The target was a DUF721 domain-containing protein from a Saprospiraceae bacterium.

Target sequence: MRKSNDQTLKDVLKEFVEQKKFKTRLSAKKLEALWHELFGALAGQYTEKVVYYNEIMTVHLSSSSLRKELMLNKPLILTQLNSRLKDQQVRDIEFR

Starting minibinder sequence: SEKEKQKLFLKMLAGIAINMIGENADKIINGKGLSEEEIKKAIKHIIIAAKALEKILKRLKELQ

Here is the predicted structure of the unmutated complex.
């Protein structure tokens, strides 16, 4: 009984860890795709990469003027992003 | 409504594109000491932003 319970718990924890890793990778790819969908050519030309960690989305940009404009509009961008997401939430977005 | 949210977001994108055009045009018009390469880059940014603006404005017209 004790060994069976320990093995079952270990298996559940392993599955949880692997599921979380997979969901994290899907979330980052989904957010990057949504970013390009919403911003079109502006994203396509100027986005270097998109990362997602701990509910924070970070967008790396090659244009300082675009970065400035996005920072000024962060609340609307965040609202639009979250309105398109069902199973995840972006708590904040950083432009670097 | 979803239509009004789309309009608000598209208006934001149009504003961004307009500001990028203006900022890069100002560099050309009023910038001092710009190299030919910096001028070419500013013109490229204007063209990119203008093409984006055209698509944004077409989408806004469709939502009218």

Every structure and every effect on binding described here was computed, and none was measured in an experiment.

## Round 1: Phe9 and Glu23

Two swaps were made in the binder's first helix: phenylalanine 9 to glutamine and glutamate 23 to histidine. Phe9 had rested against target Leu38, Phe39 and Gln80, while Glu23 had formed a salt bridge with target Lys68. The pair ranked far lower than the starting design, which remained the incumbent. No reliable binding arrangement emerged. Losing an aromatic ring from a largely nonpolar patch was a plausible cause, though neither swap was tested alone.

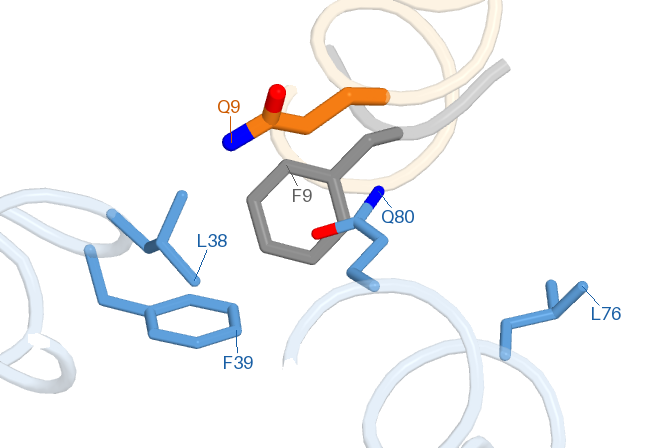
Binder phenylalanine 9 to glutamine beside target Leu38, Phe39, Leu76 and Gln80, with the old side chain gray, the new one orange and target residues blue. Here and below, any dashes link polar atoms that lie close in one sampled model; the text counts only contacts that most of the models share.

## Round 2: Asn19

On the first helix, the swap was asparagine 19 to lysine, replacing a side chain that touched and hydrogen-bonded to target Glu69. Predicted binding was essentially unchanged, and the incumbent stayed. Lys19 lay against the same glutamate and formed a salt bridge, apparently an even trade for the hydrogen bond.

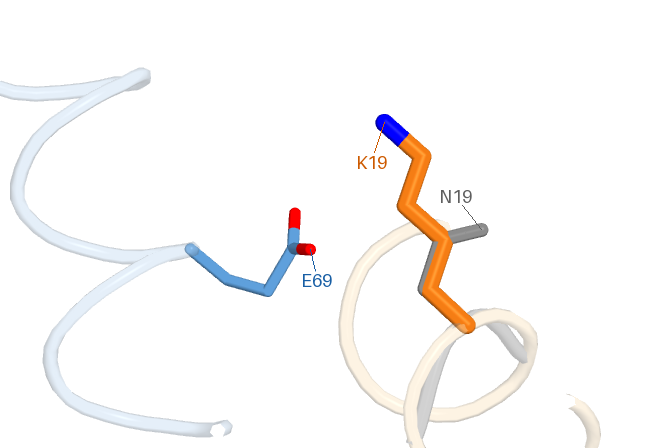
Binder asparagine 19 to lysine, with target Glu69.

## Round 3: Ile16 and Glu23

This round combined isoleucine 16 to glutamate with glutamate 23 to aspartate, both in the first helix. Ile16 had leaned on target Glu69, and Glu23 had paired with target Lys68. The calculation disfavored the variant. The binder adopted a different pose, with Glu16 hydrogen-bonded to target Gln80 and Asp23 lacking a stable partner. Repulsion between Glu16 and target Glu69 may have discouraged the original placement.

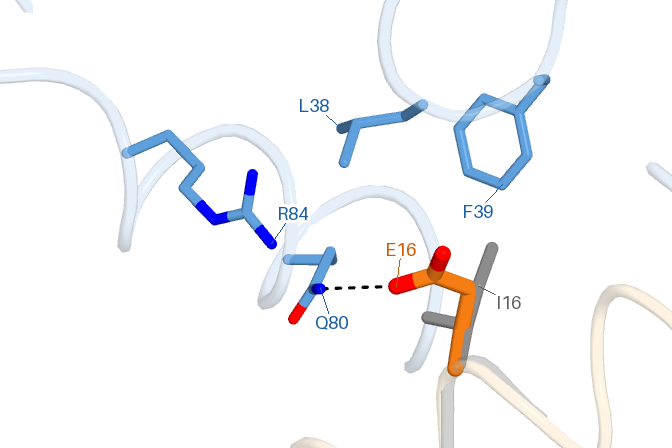
Binder isoleucine 16 to glutamate near target Leu38, Phe39, Gln80 and Arg84, with the old binder overlaid on the new pose.

## Round 4: Leu8 and Ile48

Each helix took one swap: leucine 8 to tryptophan in the first, isoleucine 48 to glutamine in the second. Leu8 had contacted target Leu76, and Ile48 target Gln45 and Tyr46. Together the swaps were predicted to diminish binding sharply. In a rearranged complex, Trp8 met target Ala41 and Leu42, while Gln48 lay against target Pro75 and hydrogen-bonded to its backbone and to target Thr79. These contacts apparently could not replace the original fit.

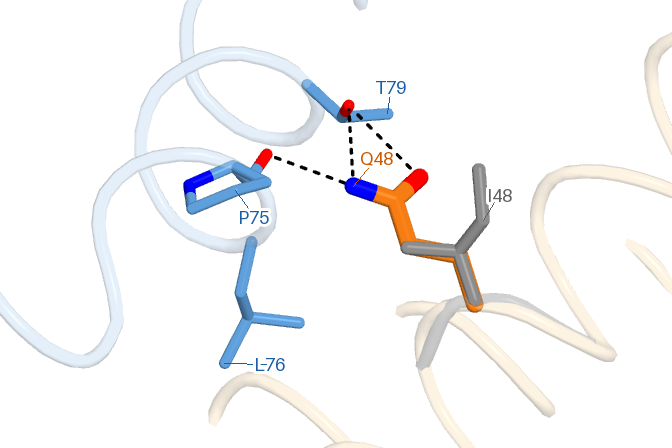
Binder isoleucine 48 to glutamine near target Pro75, Leu76 and Thr79, with the old binder overlaid on the new pose.

## Round 5: Leu8 and Ala52

Leucine 8 to tyrosine was paired with alanine 52 to isoleucine. Leu8 had touched target Leu76, and Ala52, in the second helix, target Leu42. The variant badly underperformed in silico and could not be placed with confidence. Both swaps added bulk at existing contacts, so crowding at either was possible.

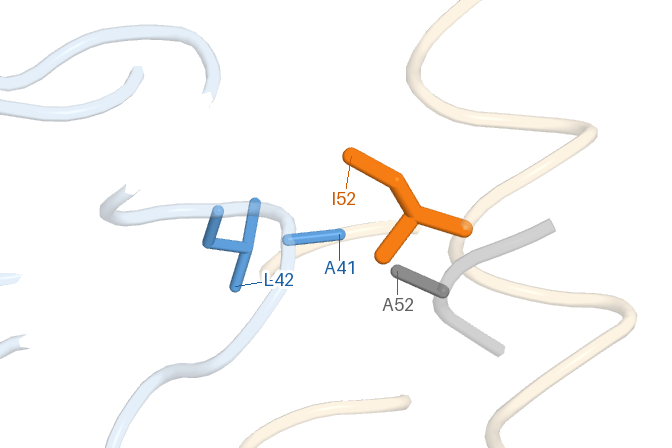
Binder alanine 52 to isoleucine, with target Ala41 and Leu42.

## Round 6: Ile16

A single swap, isoleucine 16 to phenylalanine, altered a side chain lying against target Glu69. It was expected to hurt binding severely. The model found no dependable pose. Since both residues are hydrophobic, the larger, flat ring probably had the wrong shape for this site.

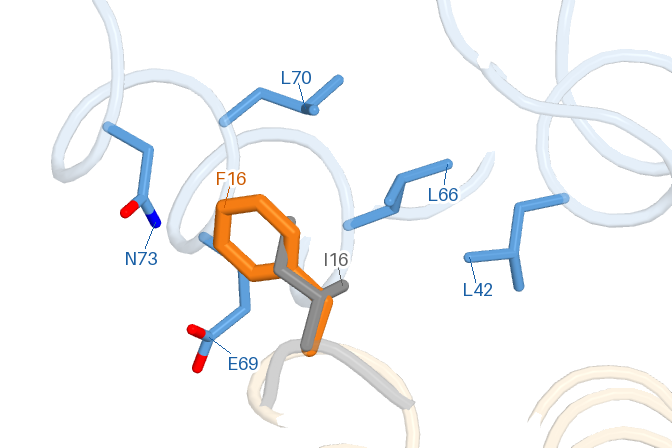
Binder isoleucine 16 to phenylalanine, superimposed on the earlier pose, with target Leu42, Leu66, Glu69, Leu70 and Asn73.

## Round 7: Met20 and Glu23

The first helix received methionine 20 to aspartate and glutamate 23 to aspartate. Met20 had nestled against target Tyr46 and Leu66, and Glu23 had bridged to target Lys68. The result ranked lower. The binder shifted, with Asp20 touching and hydrogen-bonding to target Gln80 and Asp23 making no lasting contact. Burying a carboxylate is costly, which may have made the methionine's old site unsuitable.

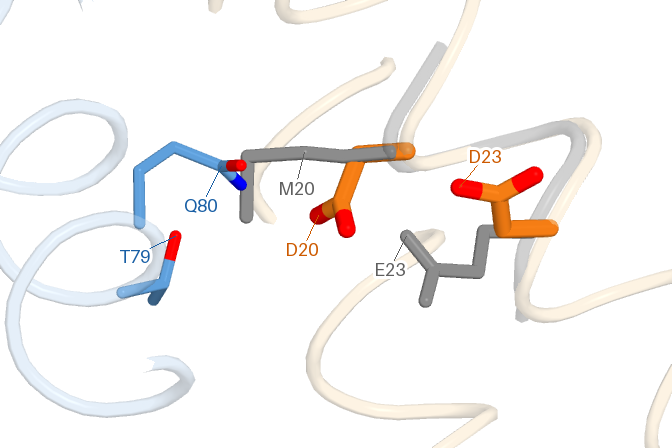
Binder methionine 20 to aspartate and glutamate 23 to aspartate near target Thr79 and Gln80, with the old binder overlaid on the new pose.

## Round 8: Lys5

Lysine 5 to glutamate reversed a charge early in the first helix, where the lysine had only grazed target Gln80. The calculation strongly disfavored it. Glu5 grazed the same residue, so the contacts did not explain the result.

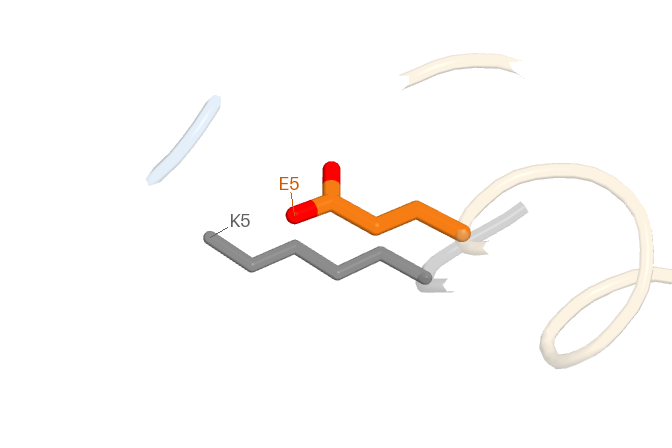
Binder lysine 5 to glutamate, with no target residue near enough to draw.

## Round 9: Phe9 and Met12

The swaps were phenylalanine 9 to tryptophan and methionine 12 to glutamate. Phe9 had covered target Leu38, Phe39 and Gln80, and Met12, one turn along, had sat among target Phe39, Asn73, Leu76 and Ile77. This design ranked far below the incumbent. In a new pose, Trp9 reached target Trp35, Phe39, Leu42, Ala43, Tyr46, Leu66 and Leu70, and Glu12 touched target Phe39 and Leu42. Even extensive tryptophan packing did not make up for what was lost, perhaps because a charge suited Met12's mostly nonpolar site poorly.

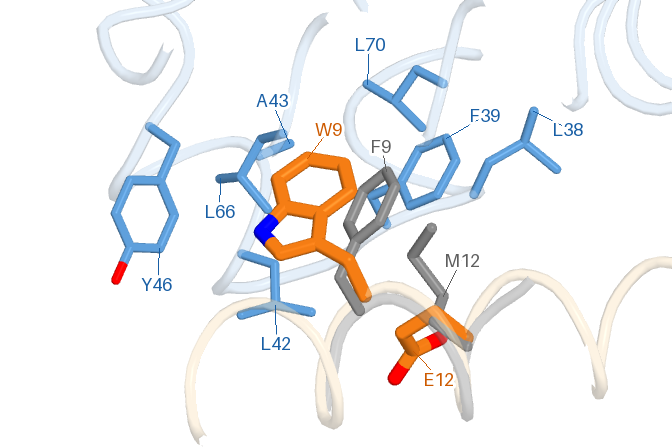
Binder phenylalanine 9 to tryptophan and methionine 12 to glutamate near target residues including Phe39, Leu42 and Tyr46, with the old binder overlaid on the new pose.

## Round 10: Ala49

Alanine 49 to leucine enlarged a second-helix residue that had no consistent target contact. The swap was predicted to boost binding, and the variant became the incumbent. Leu49 only brushed target Leu42 and Tyr46. Elsewhere, binder Met20 gained target Ser65, while binder Ile48 and Ala52 lost target Tyr46 and Leu42, respectively. The leucine may have filled spare room and adjusted how the helices sat, though its light contacts left the reason uncertain.

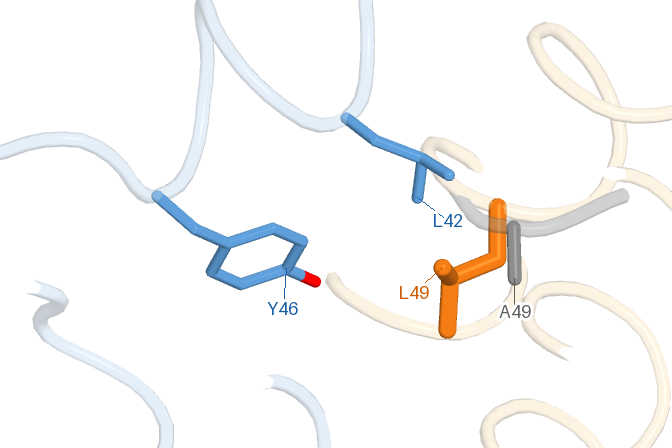
Binder alanine 49 to leucine, with target Leu42 and Tyr46.

## Round 11: Phe9 and Ile16

On the Leu49 incumbent, phenylalanine 9 to asparagine accompanied isoleucine 16 to tyrosine. Phe9 had contacted target Leu38, Phe39, Ile77 and Gln80, and Ile16 target Glu69. The combination was expected to hurt binding greatly, and no trustworthy pose was found. Either swap could have been responsible, since one echoed the polar replacement in round 1 and the other the aromatic replacement in round 6.

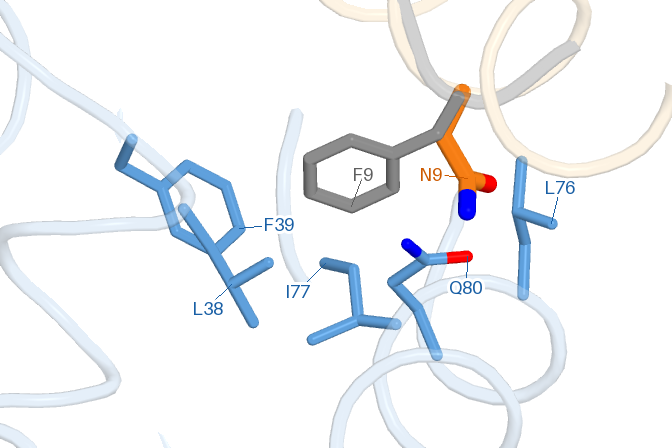
Binder phenylalanine 9 to asparagine, superimposed on the earlier pose, with target Leu38, Phe39, Leu76, Ile77 and Gln80.

## Round 12: Leu8 and Glu23

Next came leucine 8 to valine and glutamate 23 to leucine. Leu8 had touched target Leu76, while Glu23 in this incumbent had hydrogen-bonded to target Ser65, close to the like charge of target Glu69. In silico, the variant underperformed by a wide margin. Val8 still met target Leu76, but Leu23 scarcely reached target Ser65, and binder Phe9 lost target Ile77. The missing hydrogen bond and looser packing may both have contributed.

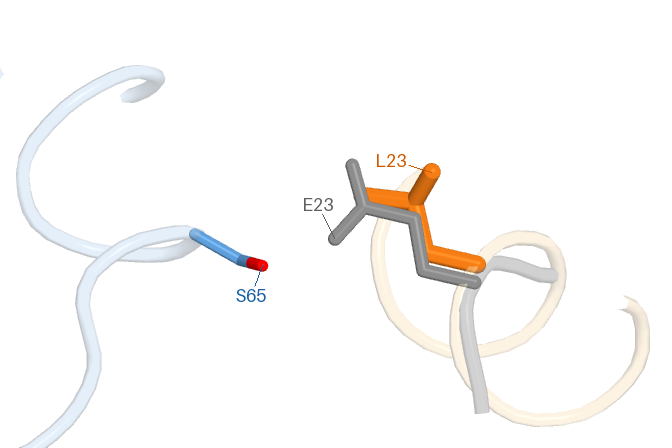
Binder glutamate 23 to leucine, with target Ser65.

## Round 13: His45

Histidine 45 to lysine replaced a second-helix ring that had lain against target Tyr46 and hydrogen-bonded to it. The variant ranked much lower. It yielded no reliable complex, suggesting that this incumbent depended on the histidine's hold on the tyrosine.

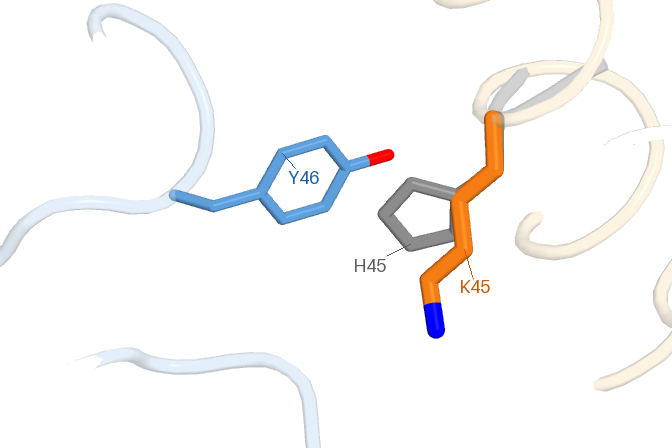
Binder histidine 45 to lysine, with target Tyr46.

## Round 14: Ile56

Farther along the second helix, isoleucine 56 to tryptophan changed a residue with no regular target partner. The calculation favored the swap, and it joined Leu49 in the incumbent. Trp56 settled against target Phe39 and Leu42, its large ring probably reaching nonpolar surface that isoleucine could not. Binder Ile16 also gained target Leu42, binder His45 gained target Gln45, and binder Asn24 formed a hydrogen bond to target Tyr46. Binder Glu23 no longer sat close to target Glu69.

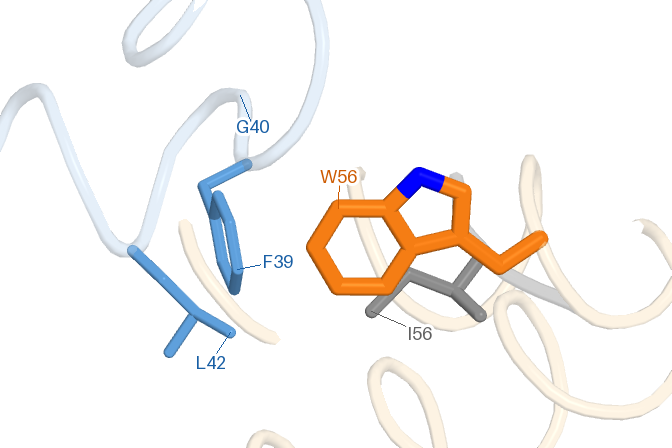
Binder isoleucine 56 to tryptophan, with target Phe39, Gly40 and Leu42.

## Round 15: Phe9

Phenylalanine 9 to aspartate was tried alone. The ring had rested on target Leu38, Phe39, Ile77 and Gln80. The swap was predicted to diminish binding drastically, and the binder's placement became uncertain. This isolated position 9 and supported the inference that its largely hydrophobic site was a poor home for a small, charged group.

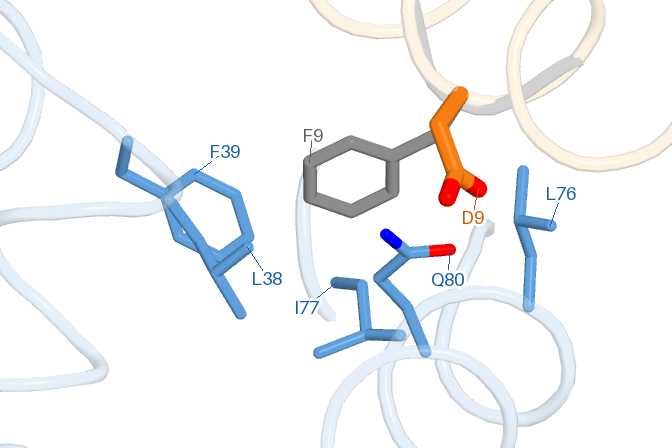
Binder phenylalanine 9 to aspartate, superimposed on the earlier pose, with target Leu38, Phe39, Leu76, Ile77 and Gln80.

## Round 16: Leu49

Leucine 49 to methionine altered a side chain that by now sat against target Leu42. The variant underperformed the incumbent in silico. Met49 spread across target Ala41, Leu42, Gln45 and Tyr46, but binder Trp56 lost target Phe39 and binder Met20 lost target Ser65. The longer chain seemed to gain its contacts at the expense of packing elsewhere.

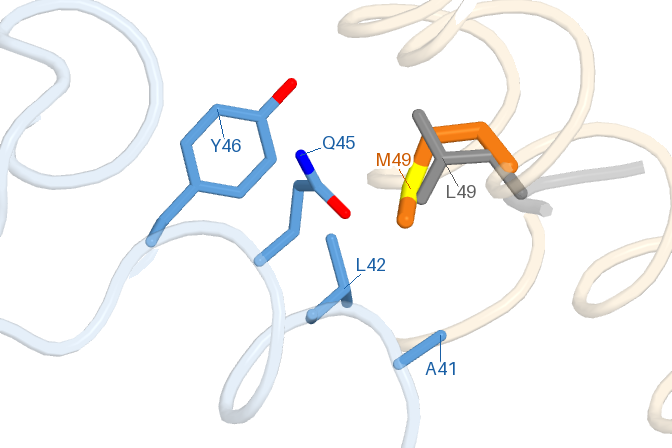
Binder leucine 49 to methionine, with target Ala41, Leu42, Gln45 and Tyr46.

## Round 17: Met20

The swap was methionine 20 to phenylalanine, at a position touching target Tyr46, Ser65 and Leu66. It was heavily disfavored by the calculation. Phe20 kept those partners and added target Ser63. However, the hydrogen bonds from binder Asn19 to target Glu69 and from binder Asn24 to target Tyr46 disappeared, as did binder Ile48's contact with target Gln45. The rigid ring may have wedged apart surfaces that flexible methionine allowed to meet.

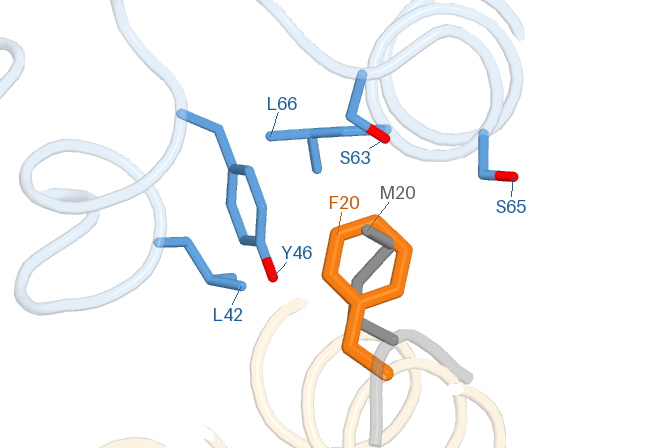
Binder methionine 20 to phenylalanine, with target Leu42, Tyr46, Ser63, Ser65 and Leu66.

## Round 18: Asn19 and His45

Asparagine 19 to valine was combined with histidine 45 to lysine. Asn19 had hydrogen-bonded to target Glu69, and His45 had touched target Gln45 and Tyr46, hydrogen-bonding to the latter. The pair outperformed the incumbent in silico, and both swaps were carried forward. Val19 rested on target Glu69 and Lys45 on target Tyr46, without either hydrogen bond.

The same lysine had ranked much lower in round 13, so context evidently mattered. Val19 may have compensated, or Trp56 and the bond from binder Asn24 to target Tyr46 may have made the histidine dispensable. Neither swap could be credited alone.

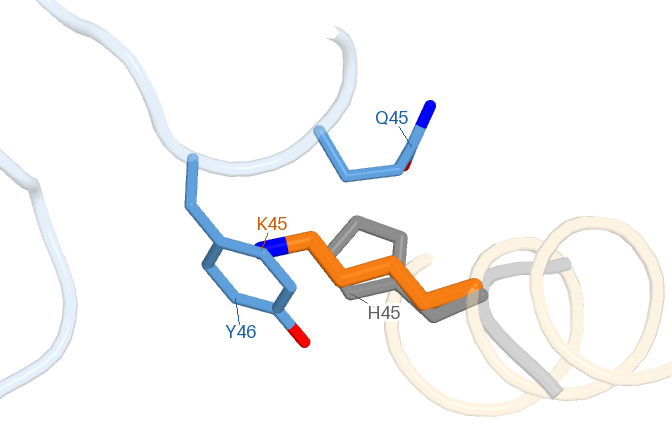
Binder histidine 45 to lysine, with target Gln45 and Tyr46.

## Round 19: Leu49

Leucine 49 to isoleucine moved the branch point of a side chain touching target Ala41 and Leu42. The variant ranked about level with the incumbent, which was retained. Ile49 contacted target Tyr46 instead, apparently exchanging one nonpolar fit for a comparable one.

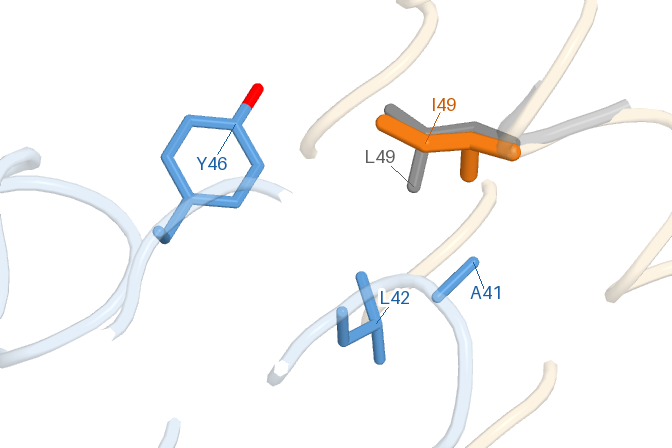
Binder leucine 49 to isoleucine, with target Ala41, Leu42 and Tyr46.

## The resulting design and the target's preferences

The best design came from round 18 and ranked far higher than the start. It carried asparagine 19 to valine, histidine 45 to lysine, alanine 49 to leucine and isoleucine 56 to tryptophan, and its interface was confidently predicted.

Final sequence: SEKEKQKLFLKMLAGIAIVMIGENADKIINGKGLSEEEIKKAIKKIIILAKALEKWLKRLKELQ

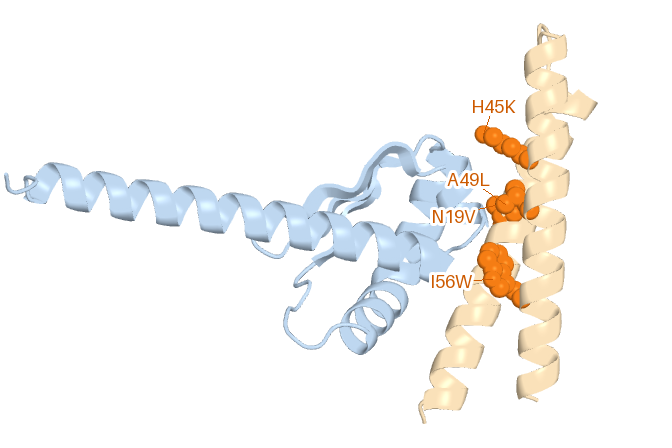
The whole final complex, with the target pale blue, the binder pale orange and side chains that differ from the start as orange spheres.

The predictions favored a mostly hydrophobic binder face laid across the target's helices. On the binder's first helix, that meant Leu8, Phe9, Met12 and Leu13 covering the patch around target Leu38, Phe39, Leu76 and Ile77. It also meant aliphatic Ile16 against target Leu42 and Glu69, and flexible Met20 among target Leu42, Tyr46, Ser65 and Leu66. Polar Glu23 and Asn24 supplied hydrogen bonds to target Ser65 and Tyr46.

On the second helix, the calculation preferred leucine or isoleucine at position 49 and a large aromatic, tryptophan, at 56 to reach target Phe39 and Leu42, while Ile48 stayed against target Gln45. Lys45 on target Tyr46 was favored only in a binder that also held Val19 and Trp56.

The predictions argued against aspartate at binder position 9, phenylalanine at 16 or 20, methionine at 49 and glutamate at 5. Acidic residues at 12, 16 and 20 were also disfavored, though only tested in paired swaps. Added bulk was expected to help at 49 and 56, where the original side chains lacked steady contact, whereas larger rings at positions already touching the target appeared only in lower-ranked designs.